Interviewer: The target is thiol reductase thioredoxin from Salipaludibacillus: MKKIDSREQLLNKLNTEPQIWVYFYAPMCGTCEIARSFIKMVEQVRENEFVHEVDLNFLKNEAFQWEVQSVPCLIYFERGEPQKKLYAFESVSTVFEFTSDQNSAKKGD

The starting minibinder is: NIRATYDEFLEKAKGDPKGQAVADKFVVEWKKNKGKSYKTLYDIVKKYIHKLEAVMDKSSKYFIAAFIGLLFMMKAIEEADANQ

All structures and outcomes here are computed predictions, not measurements, and real binding may differ.

What does K58P+F72K do?

Designer: It is strongly disfavored by the calculation. The binder's loop residue Lys58 has no lasting contact, while Phe72 on helix 4 rests against target Val45. The mutant cannot be placed reliably on the target, and neither mutation can be blamed alone.

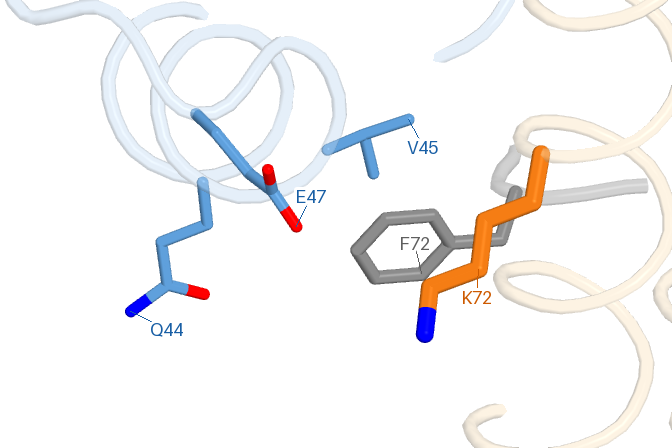
F72K near target Gln44, Val45 and Glu47, with the old side chain gray, the new orange and target residues blue. Only one of the repeated predictions is pictured each time, with dashes for its possible hydrogen bonds; the discussion ignores those that don't recur across predictions.

Interviewer: And K31N+F72R?

Designer: The modelled interface improves, making this the current lead. Position 31 on helix 2 makes no regular contact either way, and Arg72 keeps phenylalanine's contact with target Val45, so an aromatic ring seems unnecessary there. Binder Leu71 and Lys75 each lose a contact, leaving the gain unexplained.

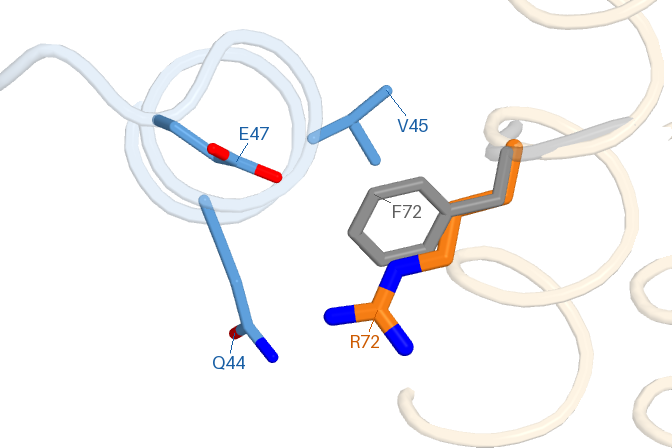
F72R near target Gln44, Val45 and Glu47.

Interviewer: What about adding Y42Q+K46S?

Designer: Predicted affinity falls sharply. On helix 3, Tyr42 hydrogen-bonds to target Glu97, while Lys46 forms a salt bridge with it and touches target Ser93. The shorter, neutral replacements probably cannot hold that carboxylate, and no dependable binding mode emerges.

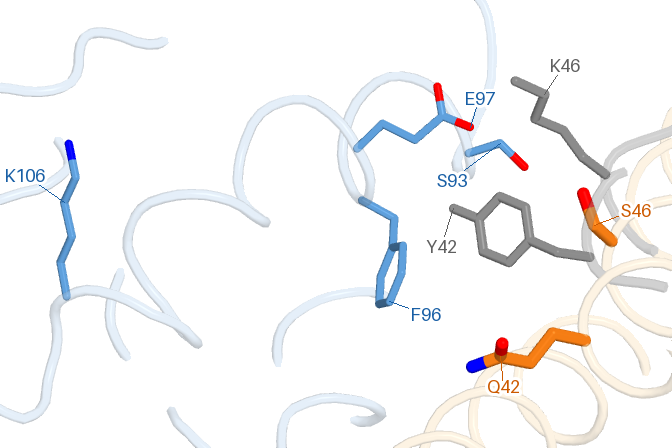
Y42Q+K46S near target Ser93, Phe96 and Glu97.

Interviewer: How does K46T+K75L fare?

Designer: It is predicted to destabilize the complex severely, leaving the binder's placement uncertain. Threonine removes the charge facing target Glu97, and leucine replaces a helix 4 lysine lying against target Val45 and Phe96. Either could be responsible.

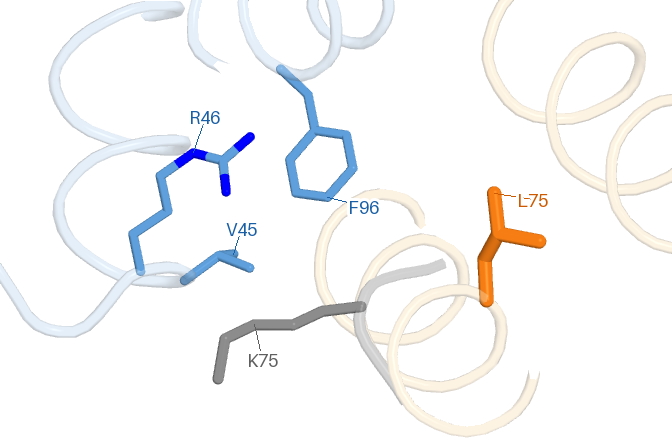
K75L laid onto the earlier pose, near target Val45, Arg46 and Phe96.

Interviewer: And K46A+E78Q?

Designer: The calculation heavily disfavors it and finds no convincing arrangement. Alanine cannot form the salt bridge to target Glu97, a plausible cause, although replacing Glu78, which touches target Phe96 from helix 4, may contribute.

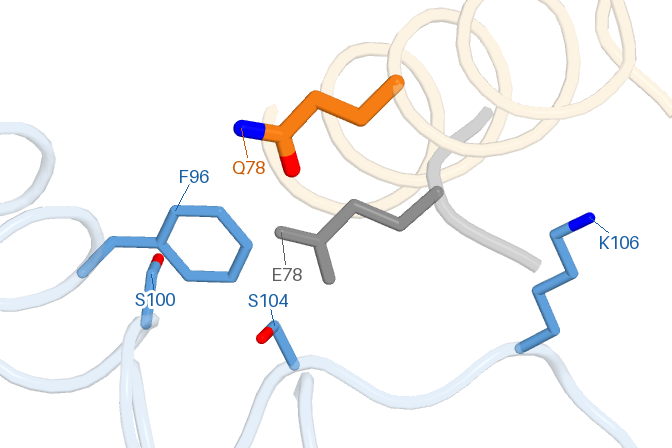
E78Q near target Phe96 and Ser100.

Interviewer: What happens with K39R+K75A?

Designer: The pair is predicted to be very harmful, with no trustworthy pose. Lys39 on helix 3 has no consistent partner, so suspicion falls on position 75. Lysine's long hydrocarbon stem can cover target Val45 and Phe96, which alanine probably cannot reach.

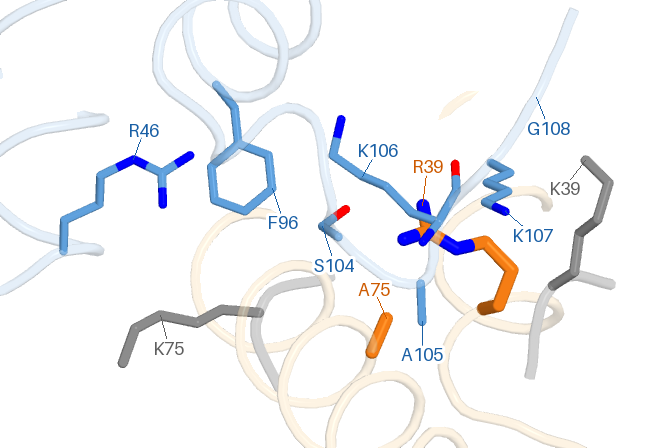
K39R+K75A laid onto the earlier pose, near target Arg46, Phe96 and Ser104 through Gly108.

Interviewer: What comes of T5G+A66T?

Designer: Predicted affinity rises, and both mutations join the current lead. Neither position 5 on helix 1 nor 66 on helix 4 engages the target before or after. Binder Phe63 now meets target Met41, so the benefit may come indirectly, from how helix 4 settles.

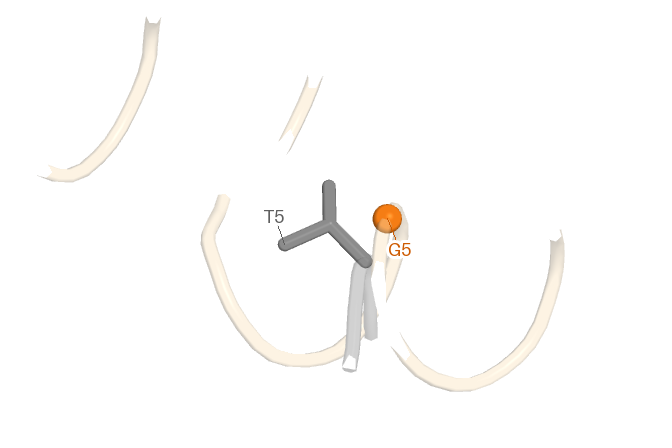
T5G, with no target residue close enough to draw.

Interviewer: And F67A alone?

Designer: It is favored by the calculation and carried forward. Phe67 on helix 4 leans on target Met41, which alanine only grazes. Binder Lys58 moves from target Ile34 to Phe38, and binder Lys75 gains target Arg46. Removing the bulky ring may let its surroundings fit better.

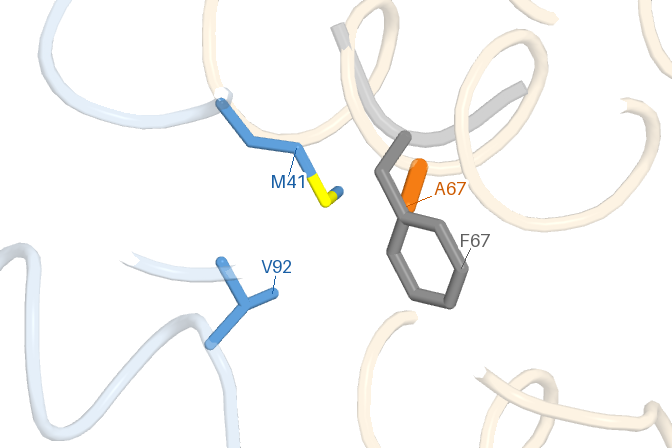
F67A near target Met41 and Val92.

Interviewer: The next step is I68V+E78R.

Designer: Predicted affinity is about level, so the current lead stays. On helix 4, the smaller Val68 keeps target Met41 and trades Val45 for Gln44. Arg78, like glutamate, touches target Phe96 and hydrogen-bonds to Ser100. Binder Lys75 loses target Arg46 at no evident cost.

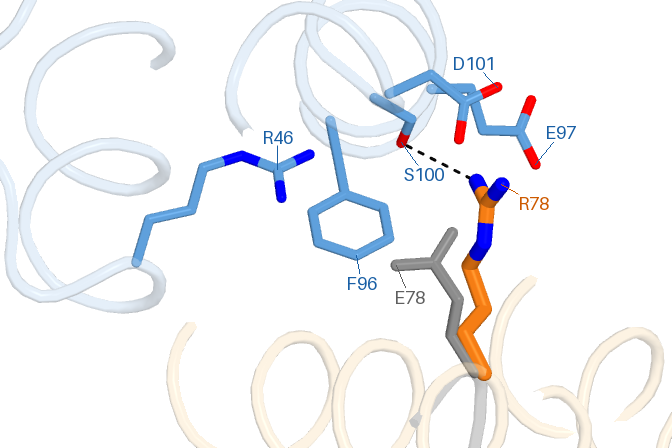
E78R near target Arg46, Phe96 and Ser100.

Interviewer: What does K46M+A67L do?

Designer: The modelled interface deteriorates greatly. Binder Met46 touches target Glu97 but cannot pair with its charge, and binder Leu67 reaches target Val92. The pose shifts, separating binder Tyr42's hydrogen bond from target Glu97, and binder Ile49 and His50 from target Ser93. New salt bridges from helix 4 to target Arg46 and Glu47 apparently cannot compensate. Lost charge, added bulk or both may be at fault.

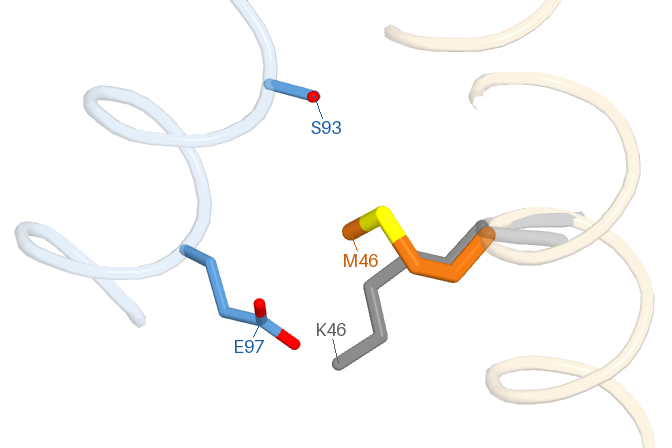
K46M near target Ser93 and Glu97, with the old binder laid onto the new pose.

Interviewer: How about L71V+K75R?

Designer: It is predicted to be harmless, but is not kept. On helix 4, Val71 loses target Met41 while retaining Val45, Val92 and Phe96. Arg75 keeps target Val45 and Phe96, giving up Arg46 and gaining a hydrogen bond to the Val45 backbone. Most of the hydrophobic patch stays covered.

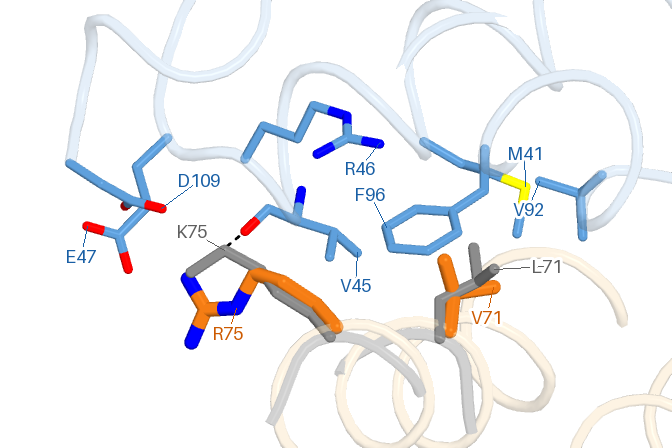
L71V+K75R near target Met41, Val45, Val92 and Phe96.

Interviewer: And H50R?

Designer: The calculation shows no real preference, so histidine stays. This helix 3 position exchanges a hydrogen bond to target Ser93 for contact with Ser91, suggesting that the bond is replaceable.

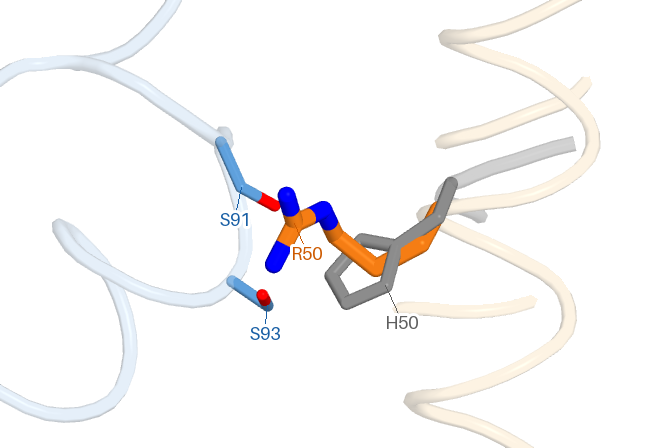
H50R near target Ser91 and Ser93.

Interviewer: What does I68V do by itself?

Designer: Predicted affinity hardly moves, and isoleucine remains. Valine again touches target Met41 and Gln44 rather than Met41 and Val45, so one carbon fewer seems tolerable.

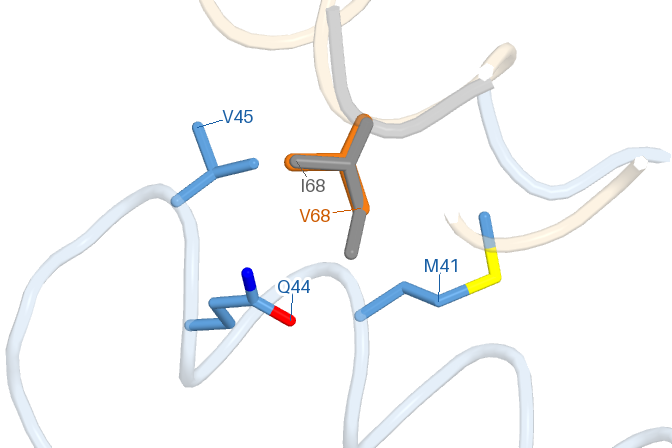
I68V near target Met41, Gln44 and Val45.

Interviewer: And K34E+D43K?

Designer: The modelled interface is no better or worse, and the current lead stands. Loop position 34 and helix 3 position 43 lack stable target contacts with either charge, which probably explains the indifference.

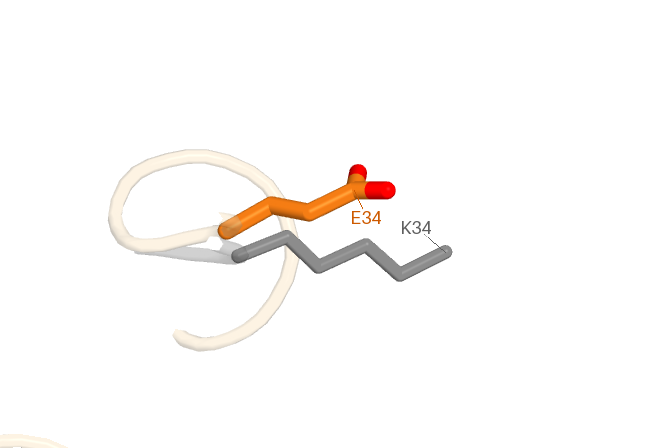
K34E, with no target residue close enough to draw.

Interviewer: What about combining I68V+K75R?

Designer: This step is predicted to be neutral and is set aside. Val68 makes the same swap as before. Arg75 loses target Arg46 but hydrogen-bonds to the Val45 backbone and forms a salt bridge with Glu47. Extra polar contacts need not help, perhaps because water competes for them.

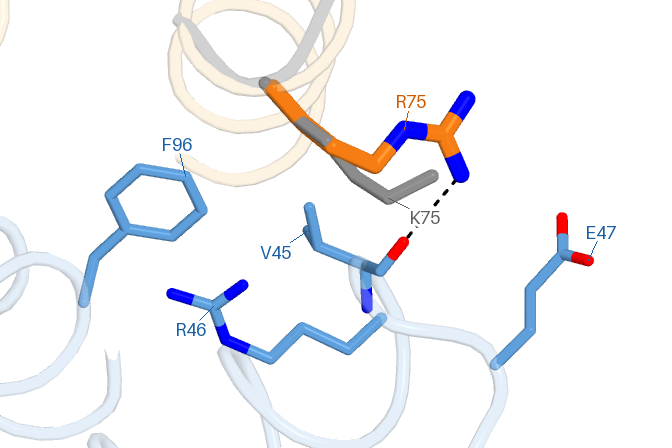
K75R near target Val45, Arg46, Glu47 and Phe96.

Interviewer: How does K58W fare?

Designer: It is neither favored nor disfavored, so lysine stays. The large ring in the binder's loop meets target Glu33, Ile34 and Ser37 instead of Phe38, while binder Lys75 loses target Arg46. Gains and losses may cancel.

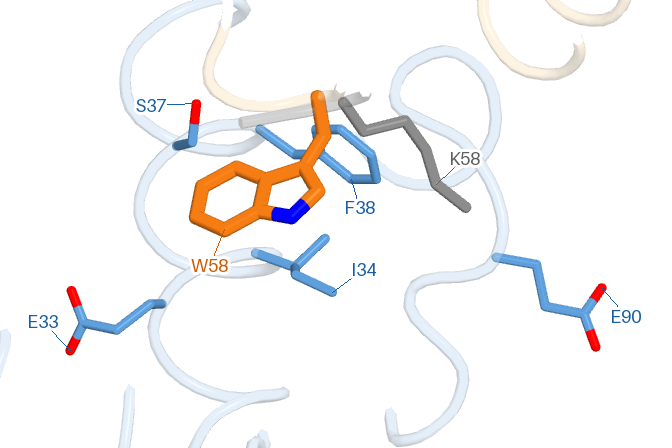
K58W near target Glu33, Ile34, Ser37 and Phe38.

Interviewer: And E53P+L71F?

Designer: It is predicted to destabilize the complex badly, with no reliable docking. Glu53 on helix 3 hydrogen-bonds to target Ser91 and the Val92 backbone. Proline cannot do that and tends to disrupt helices. Phenylalanine may also crowd Leu71's place among target Met41, Val45, Val92 and Phe96, but the two effects cannot be separated.

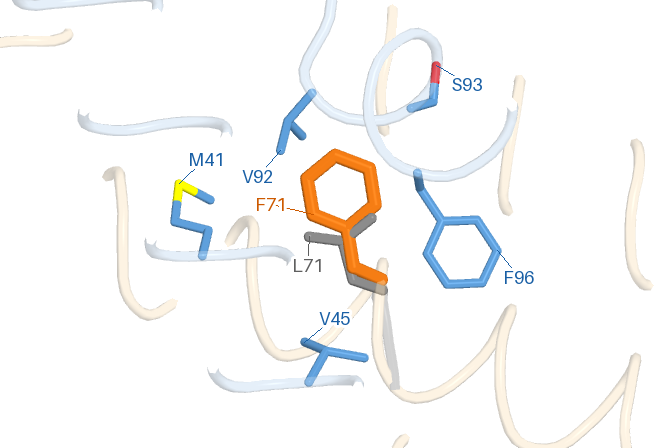
L71F laid onto the earlier pose, near target Met41, Val45, Val92 and Phe96.

Interviewer: What about E78R alone?

Designer: Predicted affinity is essentially unchanged, and glutamate remains. Both side chains touch target Phe96 and hydrogen-bond to Ser100, so reach and polarity seem to matter more than the sign of the charge.

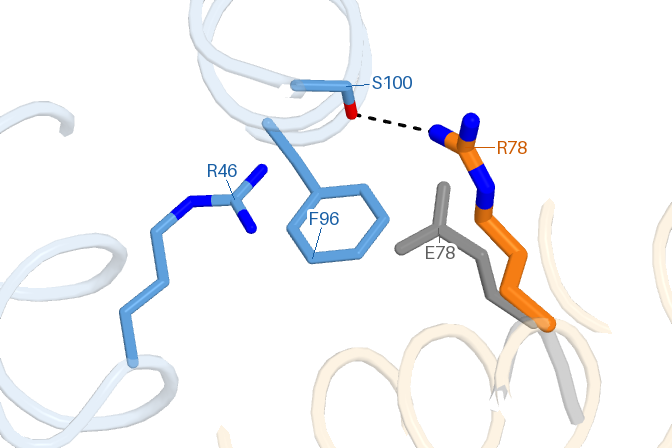
E78R near target Arg46, Phe96 and Ser100.

Interviewer: Which design ranks best overall?

Designer: The one carrying T5G+K31N+A66T+F67A+F72R, which has a confidently modelled interface and is strongly favored over the start: NIRAGYDEFLEKAKGDPKGQAVADKFVVEWNKNKGKSYKTLYDIVKKYIHKLEAVMDKSSKYFIATAIGLLRMMKAIEEADANQ

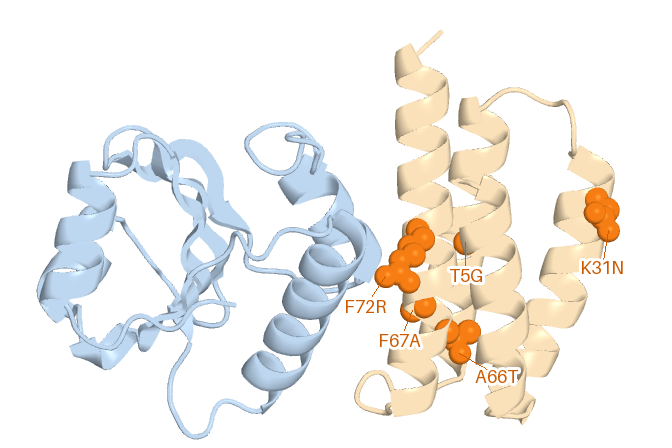
The final complex, with the target pale blue, the binder pale orange and side chains that differ from the start as orange spheres.

Interviewer: What does this target want from a binder?

Designer: The predictions favor a polar grip from helix 3: Tyr42 and a positively charged Lys46 on target Glu97, Ile49 against target Ser93, and Glu53 accepting hydrogen bonds from target Ser91 and Val92.

From helix 4 they favor hydrophobic coverage of target Phe38, Met41, Val45, Val92 and Phe96, supplied by binder Phe63, Ile64, Ile68, Leu71 and Met74. In the binder, valine is tolerated at 68 or 71, alanine beats phenylalanine at 67, and long polar side chains suit the end of the patch: arginine at 72, lysine or arginine at 75, and glutamate or arginine at 78.

They argue against replacing binder Lys46 with a neutral residue, shortening Lys75, or putting proline at 53 or 58. Each of those warnings comes from paired mutations, so the individual blame is an inference.